Nanobody design against an outer membrane lipoprotein from Hyphomicrobiales

Target sequence: MASSPFDGQWIGTDGVAVSTLRNGTFESRSVQTGEQLTSGTYGVRDQSTIDLDFYSIKSQKRTTAACLLVSRNQMNCTLASGTRFVLNRRQA

Starting nanobody (numbered sequentially along the chain): EVQLVESGGGLVQAGGFLRLSCELRGSTFSTNVTAWFRQAPGKEREFVAGMALNPFYAEFVKGRFTISRDNAKSTVYLQMSSLKPEDTAIYFCARSDGGFNLDDEDEYDYWGRGTQVTVSS

Co-folded model of the target and the binder:
């Protein structure tokens, strides 16, 4: 099965969560404990851009983000709040 | 139960320095996120800085504050420099056992009582 360039495991620069993108699903888990932190989806906007739509399990809040694939191994993301974060592809 | 104890607040003149401490009591220190939030009178509580595997900062900090950790003392420090009157606030230490939006106060599980920082002009 051909994988989307967005699919895979991604880790933020703060090192707290690993996010898994797979076939339109988005899930994040704690790097340290494996505990699930978010659940949601992603939709492809174009060849380099996705929209995340997810729910924080802890805070019970739904939020969205837009992520731009700026290289094979990096996405630059902005939450609906305006907060920016970077996801780096986890090396297997 | 987990307790967070802040110290180091006080009155300081503009341009001055303070070092805040947040001591974790009653739990394992090593792997959780510890952050500082602040609340000025009449304003909502806002994120200042956090320490996970790496430090991360609110944009308004812009190099004036540095967060650090001493695992042997179970303590996180906020070194504040170039203080301005708008930095006047109660500073709260908070801890999360895990979260994604770590600039959101609702992602934090434990809170200290706060320490007052007052910056005079």
């Amino acid at each position: 099965m051909a994988s989307s360039p967005f699919d895979g495991q991604w880790i933020g620069t703060d090192g707290v969560a690993v996010s898994t993108l797979r076939n339109g699903t988005f899930e994040s888990r704690s790097v340290q404990t494996g505990e699930q932190l978010t659940s949601g989806t992603y939709g492809v906007r174009d060849q380099s851009t996705i929209d995340l739509d997810f729910y924080s399990i802890k805070s019970q809040k739904r939020t969205t983000a837009a992520c731009l694939l700026v290289s094979r191994n990096q996405m630059n993301c902005t939450l609906a709040s305006g907060t920016r974060f970077v996801l780096n592809r986890r090396q297997a | 139960e987990v307790q967070l104890v802040e110290s180091g607040g006080g009155l300081v003149q503009a341009g001055g320095f303070l070092r805040l401490s947040c001591e974790l009591r009653g739990s394992t220190f090593s792997t959780n996120v510890t952050a500082w939030f602040r609340q000025a009178p009449g304003k909502e509580r806002e994120f200042v800085a956090g320490m996970a595997l790496n430090p991360f900062y609110a944009e308004f900090v812009k190099g004036r504050f540095t967060i650090s950790r001493d695992n042997a003392k179970s303590t996180v420090y906020l070194q504040m420099s170039s203080l301005k009157p708008e930095d006047t606030a109660i500073y709260f230490c908070a801890r999360s056992d895990g979260g994604f939006n770590l600039d959101d106060e609702d992602e934090y599980d434990y809170w200290g009582r706060g320490t007052q920082v007052t910056v005079s002009s």

All structures and binding effects described here were computed, and none was measured.

Mutant 1. With F56W+D104E+D109S, predicted affinity fell sharply from that of the starting design, the first reference. In that design, F56 in CDR2 lay against target D14, while D104 and D109 in CDR3 formed salt bridges with target K61 and K58. The mutant could not be placed reliably. Removing the charge at 109 may have hurt, but the three substitutions could not be separated.

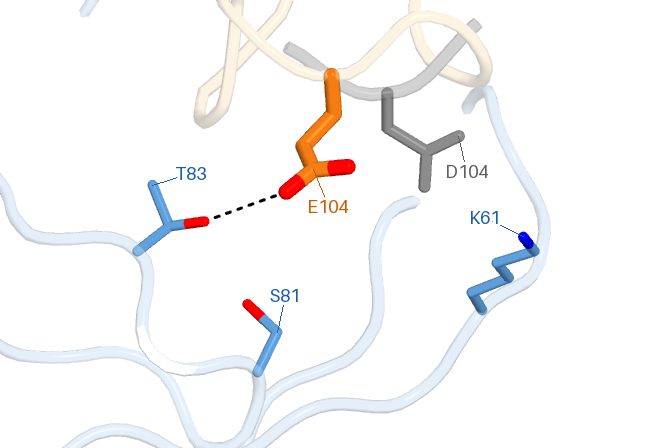
Binder D104E near target K61, S81 and T83, with the old side chain in gray, the new one in orange and target residues in blue. Here and below, any dashes link polar atoms that lie close in one sampled model; a bond that most other predictions lack is treated as absent in the text.

Mutant 2. D97G+F100Y, both in CDR3, lowered predicted affinity. D97 had only grazed target K58, but F100 had nestled among target A17, F26, S28, T38, F54 and F85. No dependable pose emerged. A tyrosine hydroxyl could be costly to bury in this largely nonpolar pocket, and the added glycine could have loosened the loop.

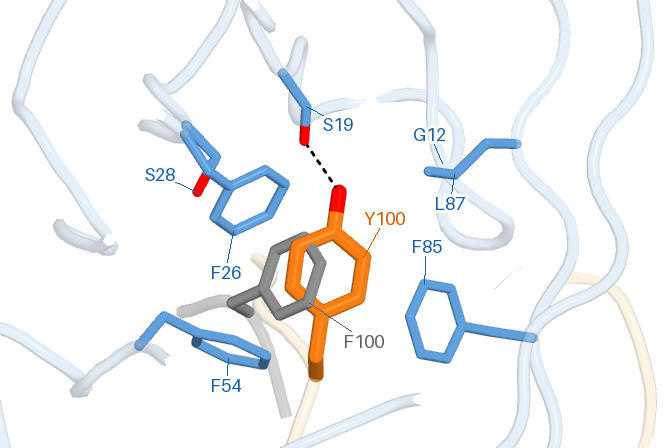
Binder F100Y with target F26, F54, F85 and nearby residues.

Mutant 3. D103Q in CDR3 raised predicted affinity substantially. The aspartate had hydrogen-bonded to target T83, whereas the glutamine packed against it. Binder N101 also gained contact with target L79, although binder V33 drew away from target V16. A longer, neutral side chain probably suited this spot because it offered more packing surface without a charge to desolvate. This mutant became the reference.

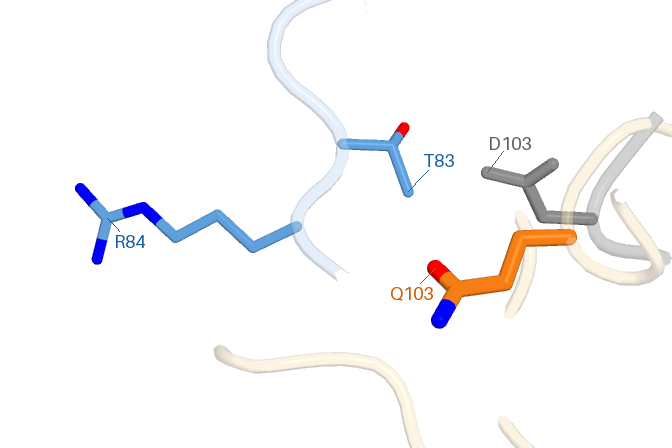
Binder D103Q beside target T83 and R84.

Mutant 4. Predicted affinity dropped steeply for L53F+F100M. In the reference, L53 in CDR2 rested on target G15, and F100 sat against target F26, T38, F54, F85 and L87. The mutant's binding mode was unresolved. Flexible methionine may have been a poor replacement for a flat ring among aromatic residues, though the extra bulk at 53 could also have interfered.

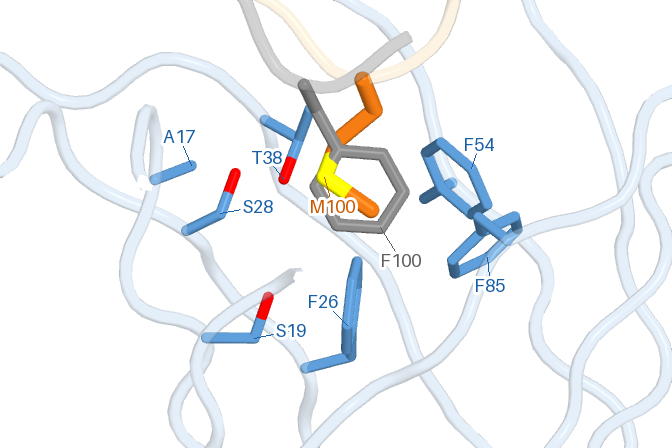
Binder F100M among target residues including F26, T38, F54 and F85.

Mutant 5. N54Q+E107L caused a large fall in predicted affinity. N54 in CDR2 had hydrogen-bonded to the backbone of target T13 and D14, and E107 in CDR3 to target S56, S59 and the K58 backbone. Neither replacement held a stable contact. The binder shifted, and its S96 and G98 lost their bonds to target K58. Leucine cannot make glutamate's side-chain hydrogen bonds, which may account for part of the fall.

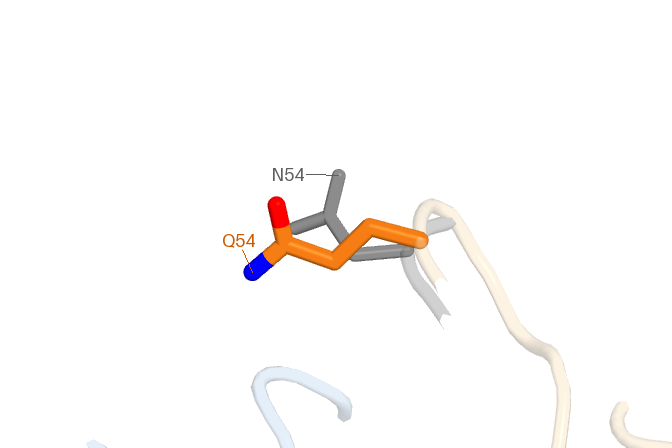
Binder N54Q, with the old binder laid onto the new pose and no target residue close enough to draw.

Mutant 6. For S96Y+D104Q+E107P, all in CDR3, predicted affinity fell far below the reference. The original residues had all made polar contacts: S96 with target K58, D104 with target K61, and E107 with target S56, K58 and S59. The new complex could not be modelled with confidence. Removing two acids from a lysine-bearing surface was a plausible cause, as was restricting the loop with proline.

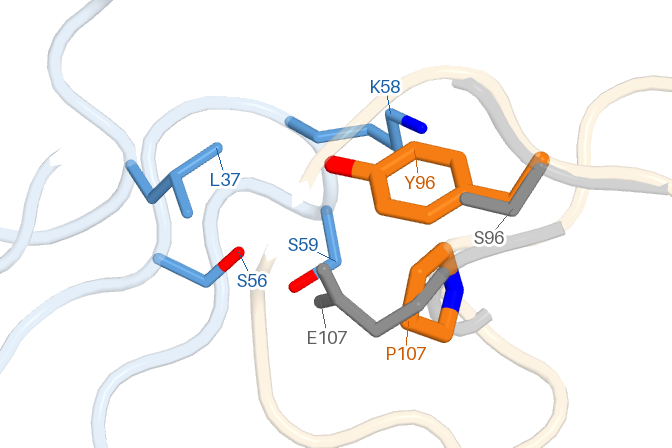
Binder E107P and S96Y laid onto the earlier design's pose, near target L37, S56, K58 and S59.

Mutant 7. F100W alone reduced predicted affinity greatly. Tryptophan kept the contacts with target T38 and F54 and reached target L79, but lost those with target F26, F85 and L87. Next to it, binder N101 and Q103 came away from target L79 and T83. The larger ring apparently could not sit where phenylalanine had, and disturbed the adjoining loop.

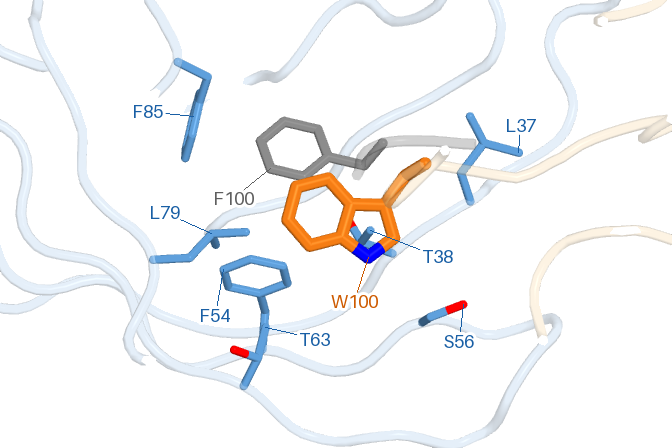
Binder W100 from the F100W substitution, with target T38, F54, L79, F85 and their neighbours.

Mutant 8. L102V+D109N in CDR3 brought a steep decline in predicted affinity. Valine still touched target V16, as leucine had, but asparagine did not replace the salt bridge from D109 to target K58. Binder S96 and G98 also lost their hydrogen bonds to that lysine, and F100 exchanged target F26 for A17. The charge at 109 may have helped organize the loop around target K58, although its removal was not tested alone.

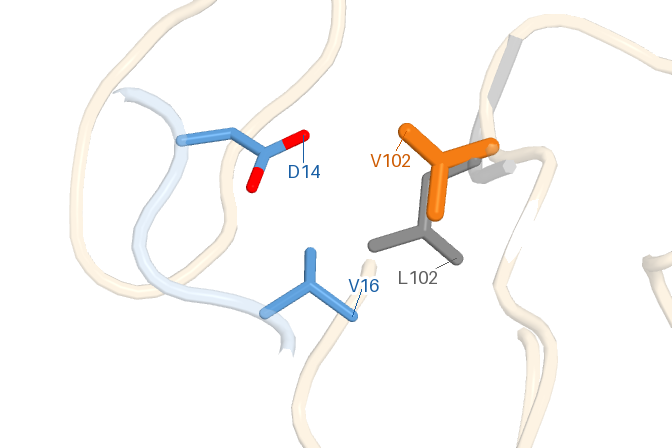
Binder L102V next to target D14 and V16.

Mutant 9. Predicted affinity was much lower with S96D+L102H. In the reference CDR3, S96 hydrogen-bonded to target K58 and L102 lay against target V16. The mutant had no trustworthy pose, so there was no evidence that the new aspartate reached the lysine. Histidine may also have been too polar a partner for the target valine.

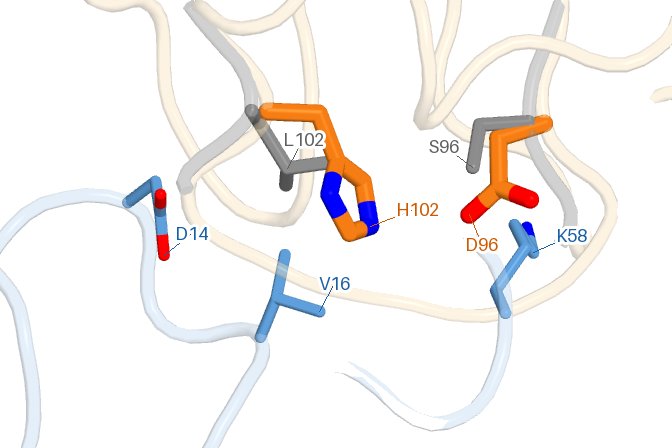
Binder L102H and S96D laid onto the earlier design's pose, with target D14, V16 and K58.

Mutant 10. G98A+G99S+F100W in CDR3 sent predicted affinity sharply down. A98 lacked the backbone hydrogen bond that G98 had made to target K58, and S99, like the glycine before it, only skimmed the target. W100 again missed target F26, F85 and L87, lying instead against L37, T38, F54, T63 and L79. Since F100W had been damaging alone, the effect of replacing the glycines remained unclear.

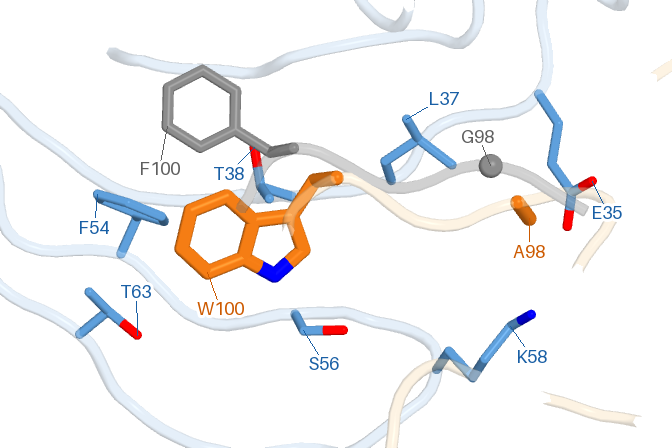
Binder F100W and G98A with target residues including L37, T38, F54 and K58.

Mutant 11. With V33I+N101L, predicted affinity rose. In CDR1, isoleucine packed against target V16, which valine had scarcely reached. In CDR3, leucine kept the asparagine's contact with target L79 and added target F54. Better nonpolar coverage at one or both sites probably outweighed the loss of Q103's packing on target T83 and E107's bond to the target K58 backbone. Both substitutions were carried into the new reference.

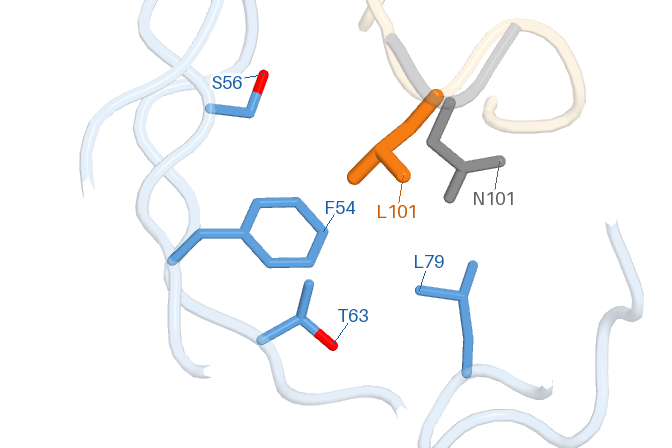
Binder N101L near target F54, S56, T63 and L79.

Mutant 12. N54Y in CDR2 left predicted affinity essentially unchanged. Tyrosine retained the packing and the backbone-to-backbone hydrogen bond with target D14. It gave up the asparagine's bond to the target T13 backbone and gained packing against target G15, apparently an even trade. The reference kept N54.

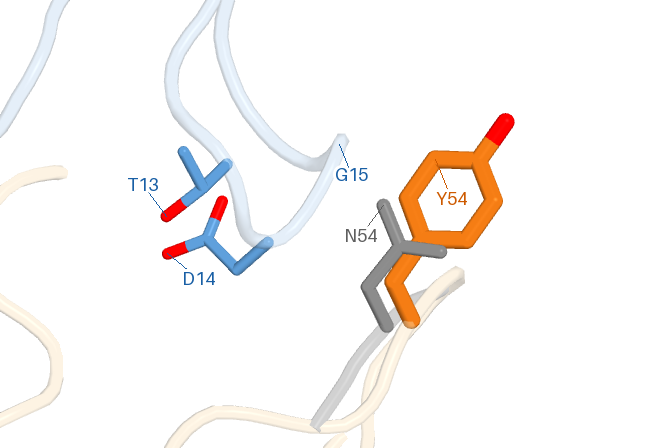
Binder N54Y beside target T13, D14 and G15.

Mutant 13. A large drop in predicted affinity followed A52G+G98S. Position 52 in CDR2 made only glancing contact with the target before and after. S98 still hydrogen-bonded to target K58, though the backbone bond made by G98 was gone. Binder S96 lost its own bond to that lysine, E59 its salt bridge to target R84, and F100 its contact with target F26. These scattered losses suggested a subtle change in loop seating, which either substitution could have caused.

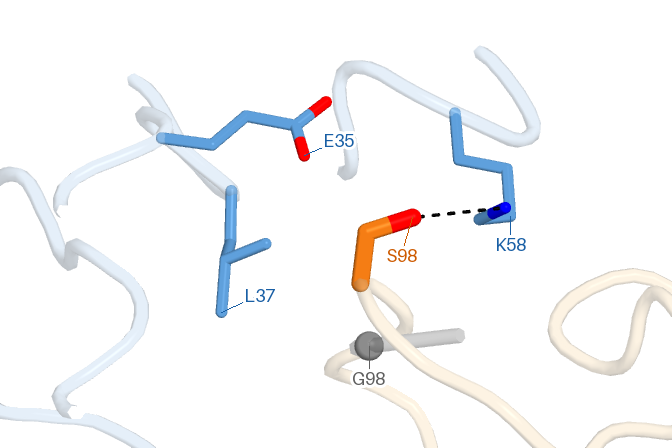
Binder G98S with target E35, L37 and K58.

Mutant 14. G99K+D104L in CDR3 cut predicted affinity heavily. K99 made only marginal contacts around target V16 and L37, much as glycine had. L104 forfeited the salt bridge to target K61 and merely brushed target L79. Hydrogen bonds from binder G98 to target K58 and from E107 to target S59 also disappeared. Adding a positive charge and removing a negative one probably suited the target's lysines poorly.

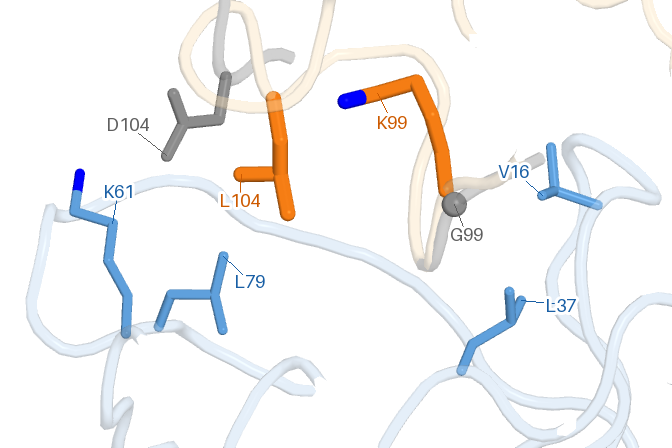
Binder G99K and D104L with target V16, L37, K61 and L79.

Mutant 15. N54Y+S96L+G98D increased predicted affinity. D98 retained a backbone bond to target K58, while adding hydrogen bonds to target S30 and T33 and packing on target L37. L96 gave up serine's bond to target K58. Y54 now bonded to the backbone of target T13 and G15, as binder L53 moved from target G15 to Q32 and I33 eased off target V16. N54Y alone had been neutral, so D98's new contacts were a likely, though unproven, source of the gain. The triple mutant became the reference.

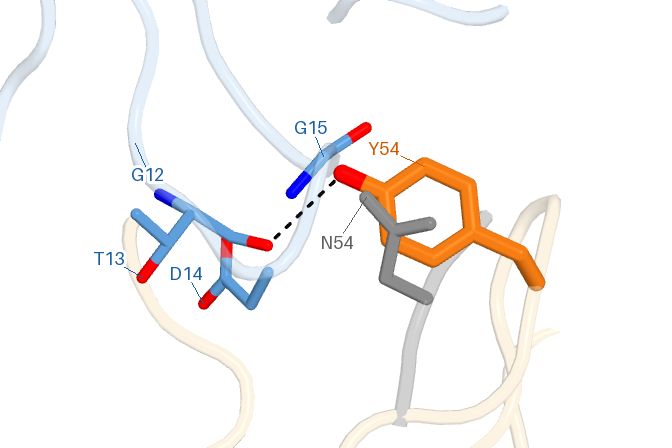
Binder N54Y along target G12, T13, D14 and G15.

Mutant 16. Predicted affinity fell markedly with F56I+D98E+L101S, and no convincing pose was found. In the reference, F56 covered target T13 and D14, D98 bonded to target S30 and T33, and L101 packed against target L79 and F85. Serine would supply little of that nonpolar surface, glutamate might overreach the two hydroxyls, and isoleucine lacks a flat ring. Any of these could have contributed.

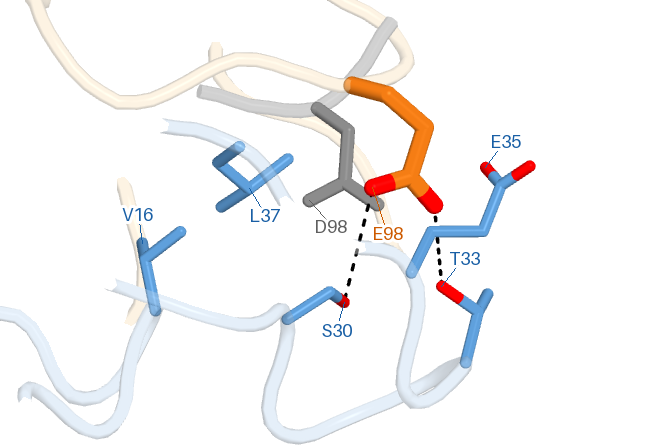
Binder D98E near target S30, T33, L37 and adjacent residues.

Mutant 17. D98N+F100W+L102Q in CDR3 also produced a large loss of predicted affinity. It neutralized the partner of target S30 and T33, enlarged the ring in the aromatic pocket, and put a polar side chain where leucine had packed on target D14 and V16. The resulting pose was too uncertain to interpret. Given the earlier result for F100W, little could be concluded about the other two substitutions.

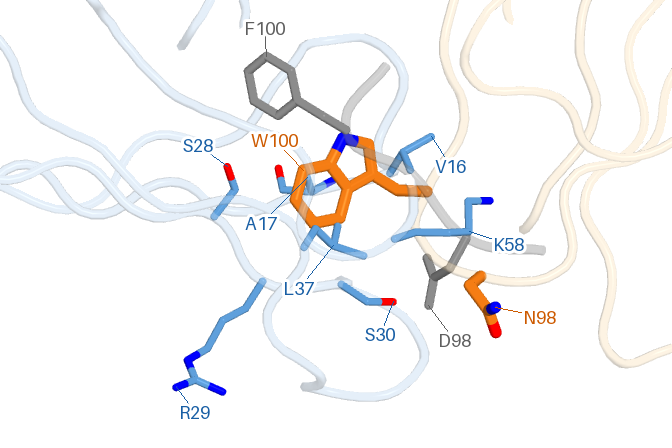
Binder F100W and D98N laid onto the earlier design's pose, with target residues including S28, S30, L37 and K58.

Mutant 18. I33Q in CDR1 lowered predicted affinity considerably. Glutamine packed against target V16, which isoleucine had only just touched in this reference. However, binder Y54 lost its bonds to the target T13 and G15 backbone, and L53 returned from target Q32 to D14 and G15. A branched, nonpolar residue at 33 may therefore have mattered more for supporting CDR2 than for touching the target.

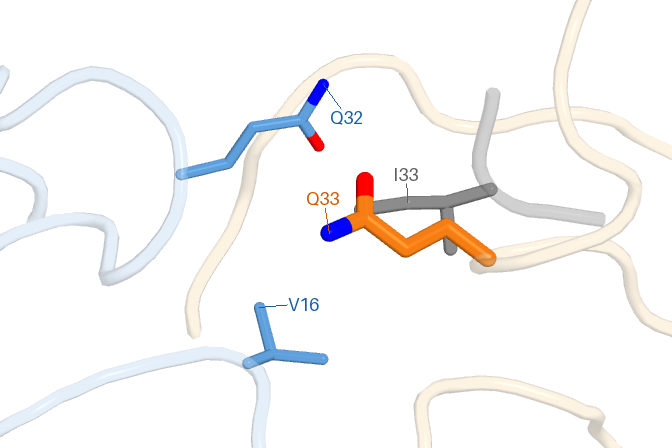
Binder I33Q with target V16 and Q32.

Mutant 15 was the best design overall, carrying V33I+N54Y+S96L+G98D+N101L+D103Q relative to the start. Its interface was modelled with confidence, and its predicted affinity was far above that of the starting nanobody.

Final sequence: EVQLVESGGGLVQAGGFLRLSCELRGSTFSTNITAWFRQAPGKEREFVAGMALYPFYAEFVKGRFTISRDNAKSTVYLQMSSLKPEDTAIYFCARLDDGFLLQDEDEYDYWGRGTQVTVSS

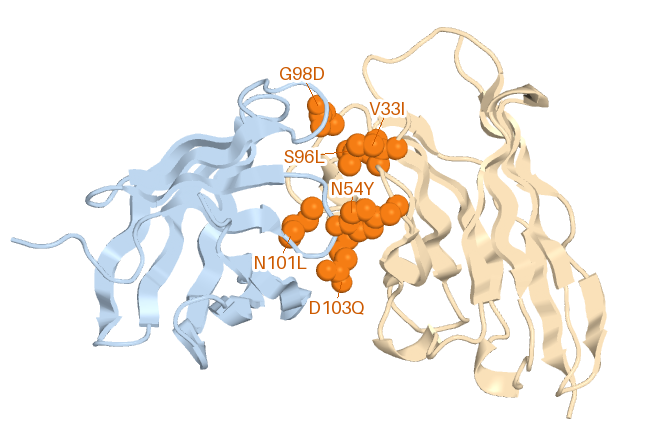
The final complex, with the target in pale blue, the binder in pale orange and side chains that differ from the start as orange spheres.

The predictions favored a binder that used CDR3 to fill the target pocket around F26, T38, F54 and F85 with phenylalanine at 100. Beside it, they favored leucine at 101 against target L79 and F85, leucine at 102 against target V16, and neutral glutamine at 103 by target T83 and R84. Of these, only F100 and Q103 were supported by single substitutions.

Around this core, the favored pattern was acidic: binder D98 for target S30 and T33, E107 for target S56 and S59, D109 for target K58, and D106 for target K61. Every mutant that replaced binder D104 also lost predicted affinity, although each carried other changes and D104 was not among the final design's main contacts. In CDR2, Y54 and F56 covered the target loop from T13 to G15, with asparagine at 54 doing about as well in a direct comparison. The serine hydrogen bond at binder position 96 appeared dispensable.

The clearest substitutions to avoid were tryptophan at binder position 100 and glutamine at 33. On the weaker evidence of combined substitutions, the predictions also disfavored tyrosine or methionine at 100, polar residues at 101 and 102, and removing the acids at 104, 107 or 109.